A histidine, flanked by an isoleucine and a leucine, marked the binding site on the target, a VapC family toxin from a type II toxin-antitoxin system of Actinomycetes. The starting design was a 73-residue minibinder. All structures and outcomes here reflect how a prediction model saw the interface, and none was measured in a laboratory.

Target sequence: MIVLDANVLIAHFAIRDAHSARALELLDTDEELSIHPITLAEVLTRPARDGRADLYRERIATMGIEQLPVPTEQPLALAKLRASTSLRLPDCCVLAAAMETGATLATFDTALAKVASDHGVTIAQ

Starting design: SEVEEAVDAIMEKYEEGKVDDETAFLEHLDIPRLGGFSKKEKREIYRIAYRRFYERFQKEEKKEEKEEKEEKQ

Predicted complex (target, then binder):
Amino acid sequence: MIVLDANVLIAHFAIRDAHSARALELLDTDEELSIHPITLAEVLTRPARDGRADLYRERIATMGIEQLPVPTEQPLALAKLRASTSLRLPDCCVLAAAMETGATLATFDTALAKVASDHGVTIAQ
Amino acid sequence: SEVEEAVDAIMEKYEEGKVDDETAFLEHLDIPRLGGFSKKEKREIYRIAYRRFYERFQKEEKKEEKEEKEEKQ
Repeated sequence: MIVLDANVLIAHFAIRDAHSARALELLDTDEELSIHPITLAEVLTRPARDGRADLYRERIATMGIEQLPVPTEQPLALAKLRASTSLRLPDCCVLAAAMETGATLATFDTALAKVASDHGVTIAQ
Repeated sequence: SEVEEAVDAIMEKYEEGKVDDETAFLEHLDIPRLGGFSKKEKREIYRIAYRRFYERFQKEEKKEEKEEKEEKQ
């Protein structure tokens, strides 16, 4: 299982992005692909401004990317990560999801990748 | 296979419609034609079609960059 950071999908949907080639290779896998609901909201923000949120949500589902459930205890885990790291709260969501599932984390954010590695999360790359 | 035929039909439509960016690809992906496919098959169709689109896009971008450099010389 792979948990996706928003920047992987954003780069995939921005074909001129410097990371677009790597995003394609990360997504072109037989592994299960998963996303936190907050991460999905981040990906859909720009499409929503253009009236395309429903389209992009549908295409993300077609890609086989599944939304992760949010465990009842996750808010406490997020507070602890937010308090003990410099991560923004959305990054804490991605990290918490990867820790809870044991999934590999796919991200282009080097700060998130370092903090995730320090927490025993495998980074795709 | 039916997956390969679906991809070929999608790519032919894009060639005819001159799909030239990622938004056009997403808008013109024929989801009604995908209605008879399983979730796993839809994922496979997306993966193959997007890779073919991406490779064409990158080939055209490199060609344009080369032509621009030659014009500036």

The binder's third helix ran past the target's H12, I15 and L24 toward the acidic D28 and D30, while its second helix met the target's F13, R52, Y56 and R59. Each step made substitutions in the binder and was compared with the reference, the best design up to that point.

The first step, K39Y/Y50Q, was far inferior to the starting design by the score. Binder K39 had formed a salt bridge with target E66, while Y50 had rested against target H12 and L24 and hydrogen bonded to the H12 backbone. The variant could not be placed on the target with confidence, so its contacts offered no way to divide the blame.

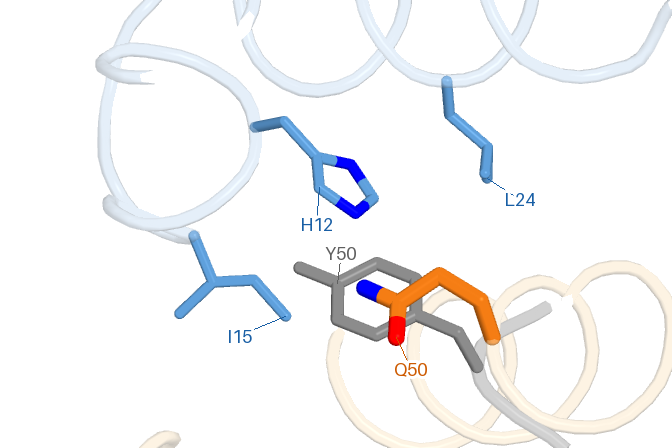
Y50Q beside target H12, I15 and L24, with the old side chain in gray, the new one in orange and target residues in blue. These views use one predicted model apiece and draw its polar contacts as dashes; the text goes by what most predictions agree on, which may be fewer bonds.

Y50F/E67K scored about level with the reference and was not kept. Phenylalanine gave up the hydrogen bond but still lay against target H12 and L24, and also reached I15, suggesting that the hydroxyl was dispensable. Binder position 67 had no lasting contact in either form.

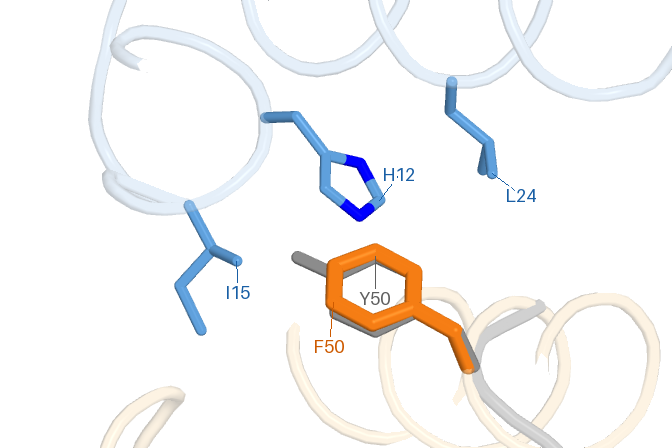
Y50F with target H12, I15 and L24.

K39R/R43L was inferior by the score. Arginine at 39 preserved the salt bridge to target E66. Binder R43, however, had hydrogen bonded to the backbone of target T29, E31 and T62 and leaned on L33, M63 and G64, whereas leucine touched only M63. That loss was a plausible cause, though it was not tested alone.

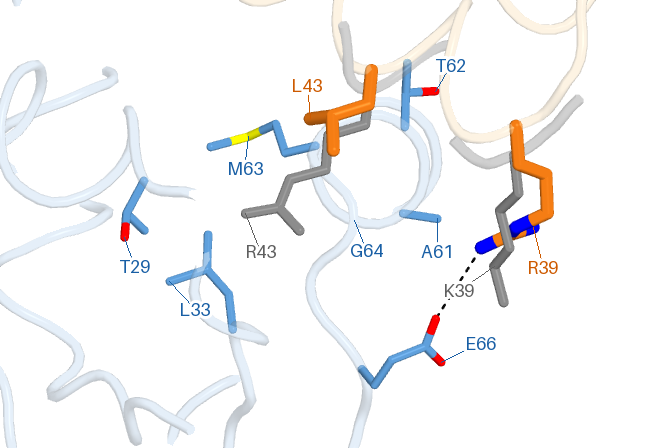
R43L and K39R with target T29, L33, T62, M63, G64 and E66.

T23V/R56Q proved superior by the score and became the reference. Valine sat against target R52 as threonine had, and binder position 56 stayed clear of the target. Nearby, binder R43 traded its hydrogen bond to the target's T62 backbone for one to M63. A nonpolar group may have suited the aliphatic stem of R52, but the contacts did not clearly explain the gain.

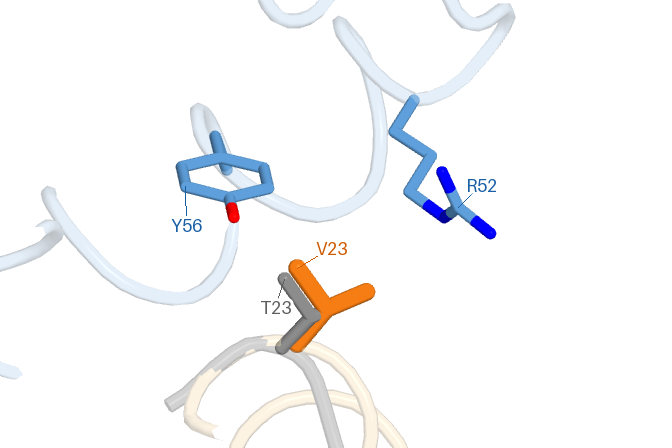
T23V with target R52 and Y56.

With L26A/R43Q, the design was inferior to this new reference. Binder L26 had nestled against target F13, Y56 and R59, and alanine reached only R59. Glutamine at 43 still touched target M63 and G64 but made none of arginine's backbone hydrogen bonds. Either loss could have mattered.

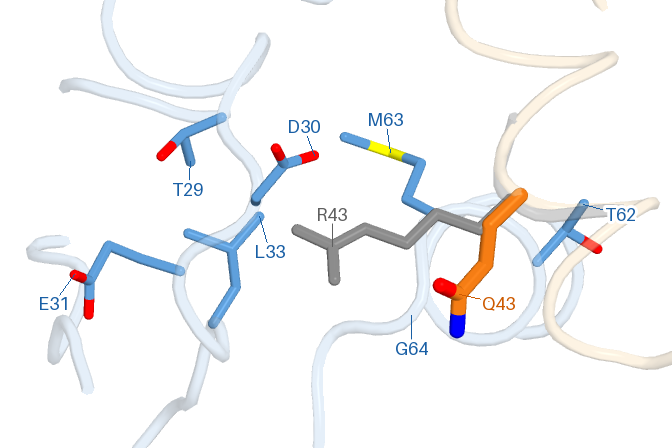
R43Q with target T29, E31, L33, M63 and G64.

K39N/R43I left the score essentially unchanged, and the reference stayed. Asparagine lost the salt bridge to target E66, and isoleucine kept only the packing against target M63 and G64. The contacts did not explain this tolerance, which showed that neither the bridge nor the hydrogen bonds of R43 were strictly required in the model.

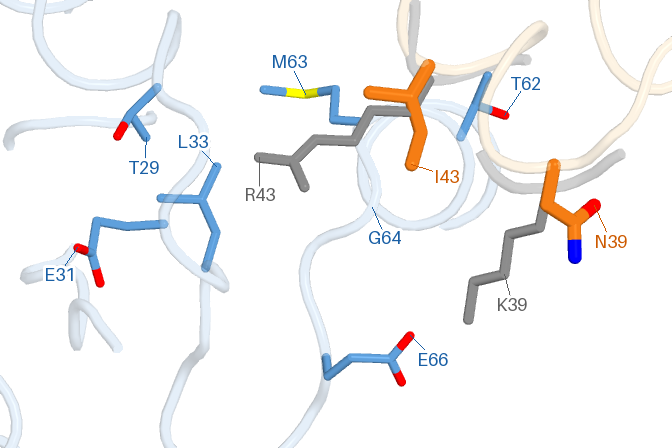
R43I and K39N with target T29, E31, M63, G64 and E66.

E22M/L29I was also on a par with the reference and was set aside. Methionine stayed on target F13 but let go of I15. Isoleucine kept the hydrogen bond from the binder's backbone to target R59, an interaction that needs no particular side chain.

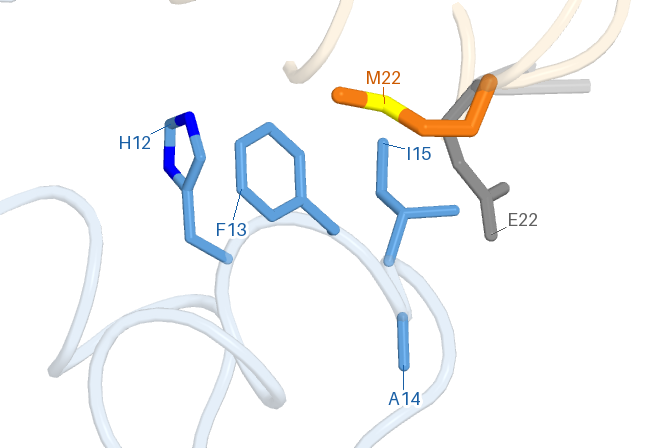
E22M with target F13, A14 and I15.

By the score, E22R/Y50A was far inferior. Arginine at 22 only grazed target F13 and I15, and alanine at 50 was too short to do more than brush target H12 and L24. One helical turn away, binder Y54 lost its hydrogen bonds to target S20 and A21. Removing the ring may have loosened this whole stretch, although the charge reversal could have contributed.

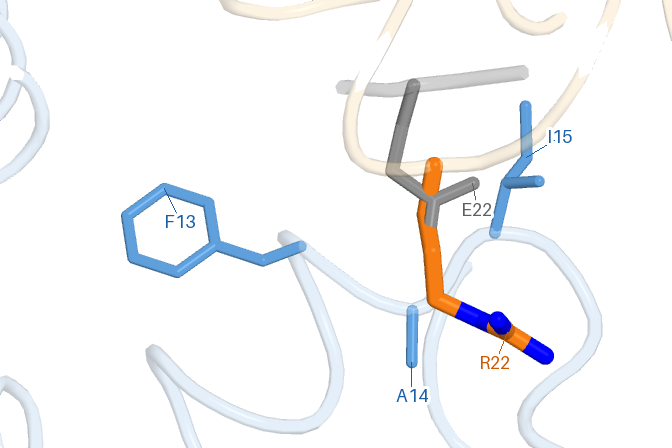
E22R with target F13, A14 and I15.

Y46F/R47E came out far inferior as well, with no reliable placement on the target. Binder Y46 had hydrogen bonded to target H12, and R47 had formed salt bridges with target D28 and D30. The substitutions removed the hydroxyl and put a negative charge where those aspartates would be expected to repel it.

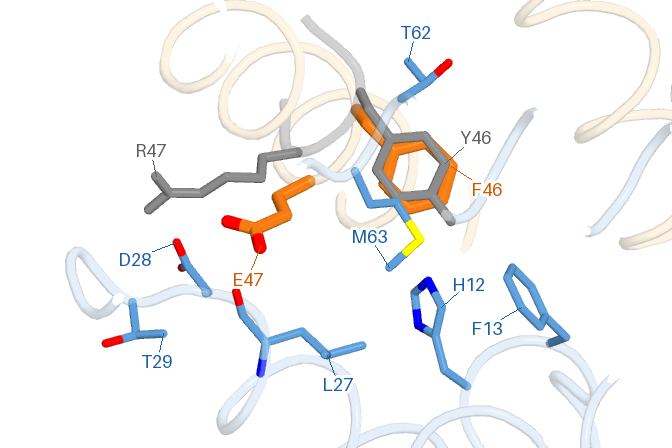
R47E and Y46F with target H12, D28, T29 and M63.

The score rated P32Y/F57V inferior. Binder P32 had only skimmed target R59 and T62, and tyrosine found no stable partner. Valine at 57 kept target I15 but lost the contact that phenylalanine had made with R16, and binder Y54 again shed its hydrogen bonds. The smaller side chain may have covered this end of the site less well.

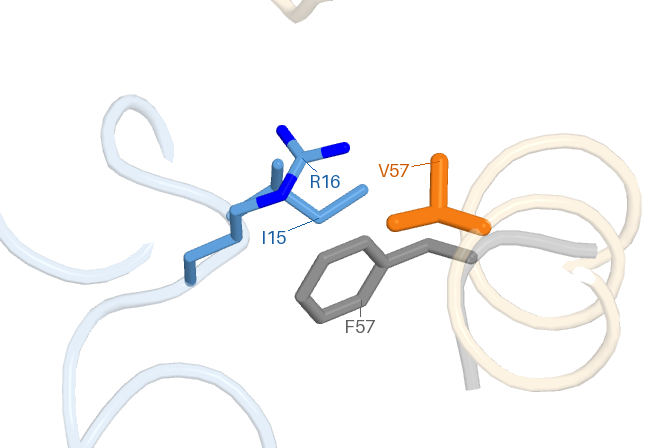
F57V with target I15 and R16.

R43Y/F57L was far inferior by the score. It removed both the arginine that had reached the backbone around target T29 and the ring that had covered target I15 and R16. A rigid tyrosine may have fitted poorly at 43, but the modelled complex was too uncertain to show it.

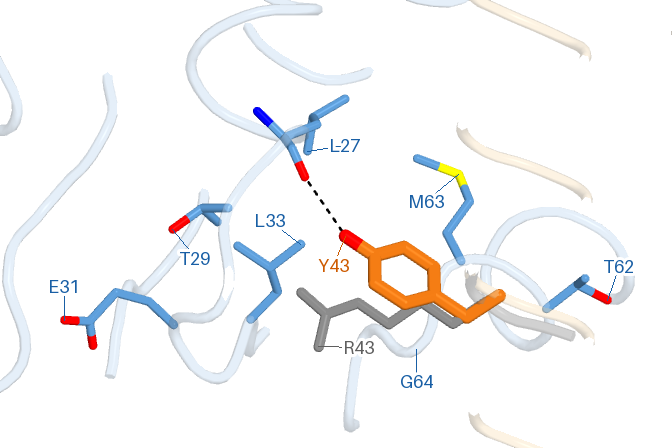
R43Y with target T29, E31, L33, M63 and G64.

V19A/Y50R was inferior to the reference. Alanine gave up only a faint contact with target I15. Arginine at 50 touched target H12 and hydrogen bonded to both its side chain and its backbone, yet binder Y54 lost its hold on target S20 and its hydrogen bond to A21. Polar bonds to the histidine apparently could not stand in for an aromatic ring.

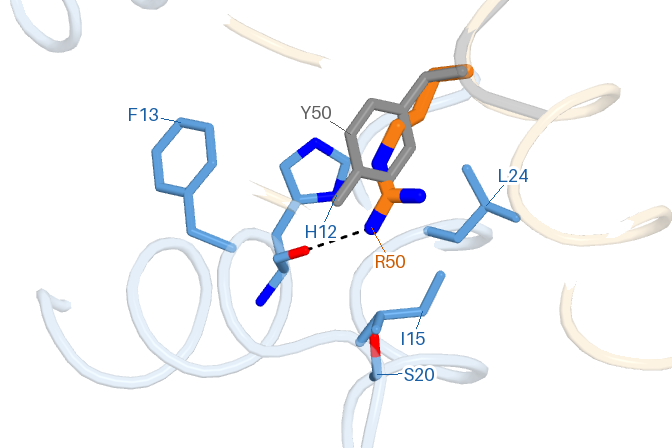
Y50R with target H12, I15, S20 and L24.

I48K/Y50F was superior by the score and took over as the reference, retaining T23V/R56Q. Phenylalanine exchanged the hydrogen bond to the target's H12 backbone for packing against I15 and kept its contact with H12, a reasonable fit for a largely nonpolar patch. Binder position 48 made no persistent contact before or after. Since Y50F had been neutral alongside E67K, the gain may have depended on K48 or on the earlier substitutions.

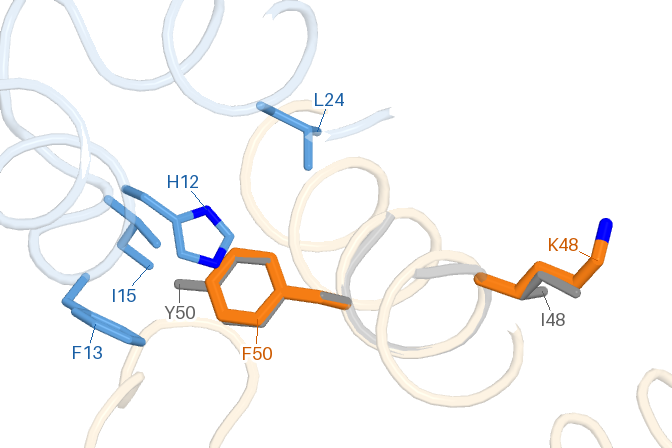
Y50F and I48K with target H12, F13, I15 and L24.

Against that design, D20N/E60N was inferior by the score. In the reference, binder D20 formed a salt bridge with target R16, which the similarly sized but neutral asparagine could not maintain. Binder position 60 was out of contact in both designs.

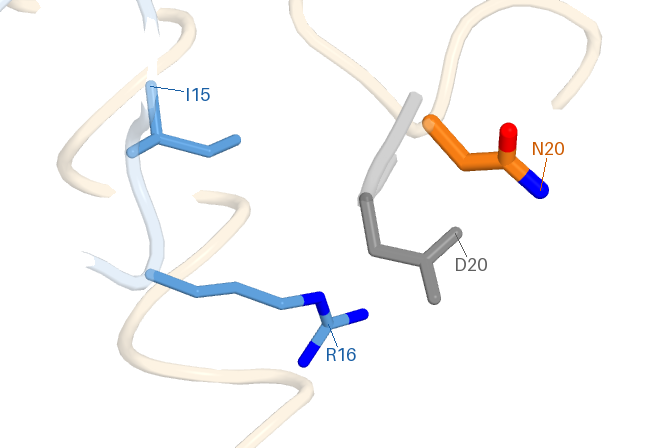
D20N with target I15 and R16.

D20N/G35L likewise proved inferior. Asparagine hardly reached target R16, and neither residue at 35 engaged the target. Losing a loop glycine can have its own cost, but the same result with different partner substitutions pointed to the missing charge at 20.

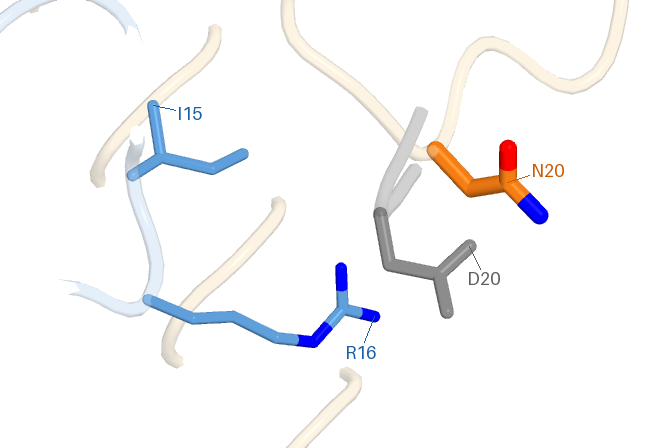
D20N with target I15 and R16.

V3I/V23T gave an inferior score. The restored threonine still lay against target R52, and binder position 3 remained away from the interface, while the backbone of binder E27 lost a hydrogen bond to target R59. Together with the earlier T23V step, this suggested a preference for valine, although neither step isolated it.

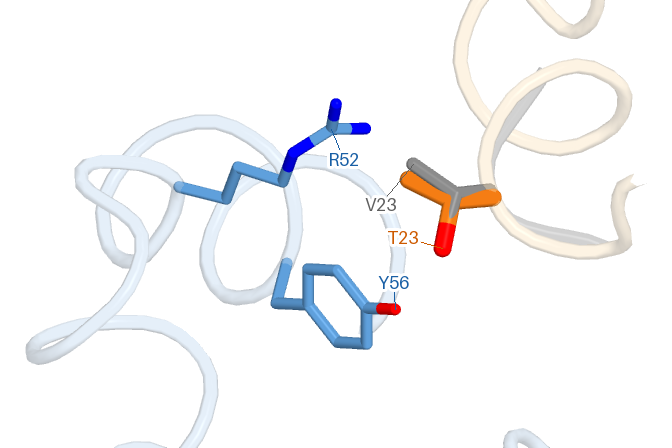
V23T with target R52 and Y56.

V19E/R47E fell far below the reference by the score. Glutamate at 19 made no lasting contact. At 47, the salt bridges to target D28 and D30 and the hydrogen bond to the T29 backbone disappeared, leaving a negative charge close to D28. Both designs carrying R47E had thus dropped sharply, consistent with repulsion from this acidic loop.

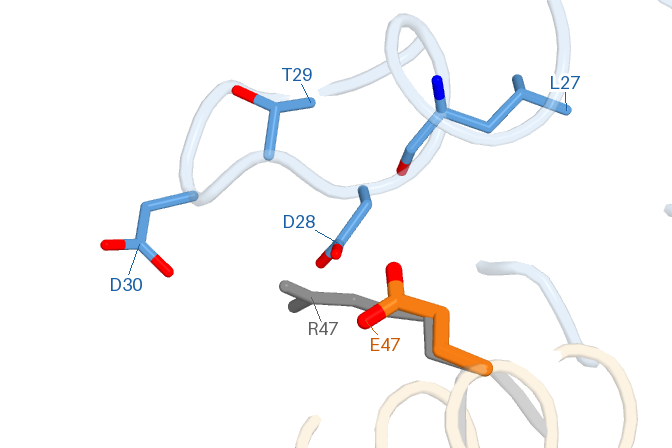
R47E with target D28, T29 and D30.

G36K/R43K was far inferior by the score. Lysine at 43 kept the charge and the hydrogen bonds to the backbone of target T29 and E31, but lost the bond to M63 and the packing on L33 and G64. Binder position 36 made no steady contact either way. Because isoleucine had been tolerated at 43 with fewer interactions, these losses did not readily explain the drop, and replacing the loop glycine may have played a part.

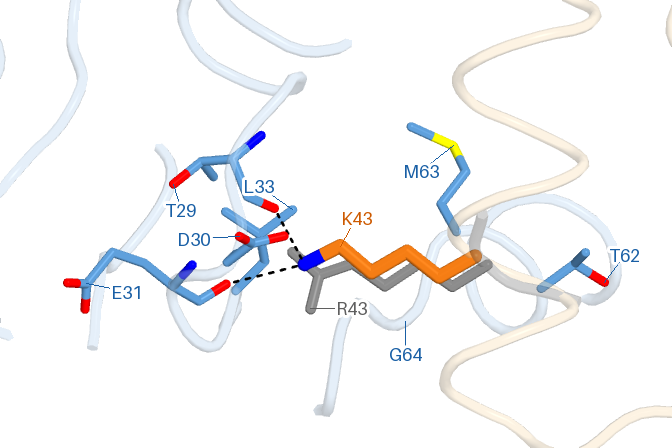
R43K with target T29, E31, L33, M63 and G64.

The best design overall was therefore T23V/I48K/Y50F/R56Q, which was superior to the start by the score and had a confidently predicted interface.

Final design: SEVEEAVDAIMEKYEEGKVDDEVAFLEHLDIPRLGGFSKKEKREIYRKAFRRFYEQFQKEEKKEEKEEKEEKQ

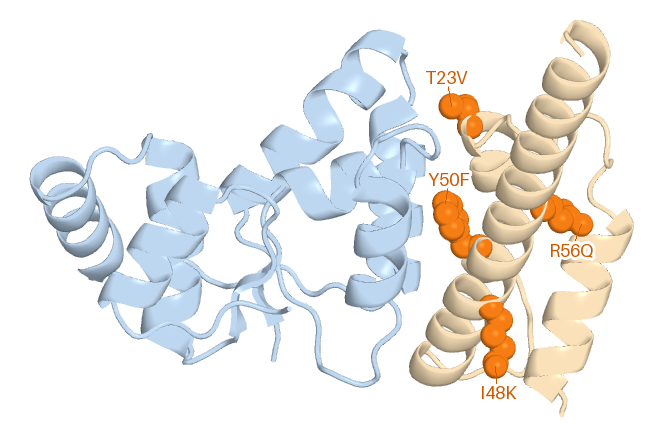
The whole final complex, with the target in pale blue, the binder in pale orange and the side chains that differ from the start as orange spheres.

For this target, the predictions favored an aromatic face on the binder's third helix. A ring at 50, phenylalanine or tyrosine, covered target H12, supported by Y46, while F53, Y54 and F57 gathered around target I15. Designs with a small or polar residue at 50, or an aliphatic one at 57, fared worse. On the second helix, the predictions leaned toward valine at 23 against target R52 and leucine at 26 against target F13, Y56 and R59.

Around that core, they favored complementary charges: arginine at 47 for target D28 and D30, and aspartate at 20 for target R16. Binder R51, E27 and E61 also formed salt bridges but were never varied. Arginine was the safest choice at 43, where only the isoleucine variant held level, and the bridge from binder K39 appeared dispensable. Since substitutions always came in pairs, these preferences remained inferences. The clearest things to avoid were an acid at 47, loss of the ring at 50 and loss of the negative charge at 20.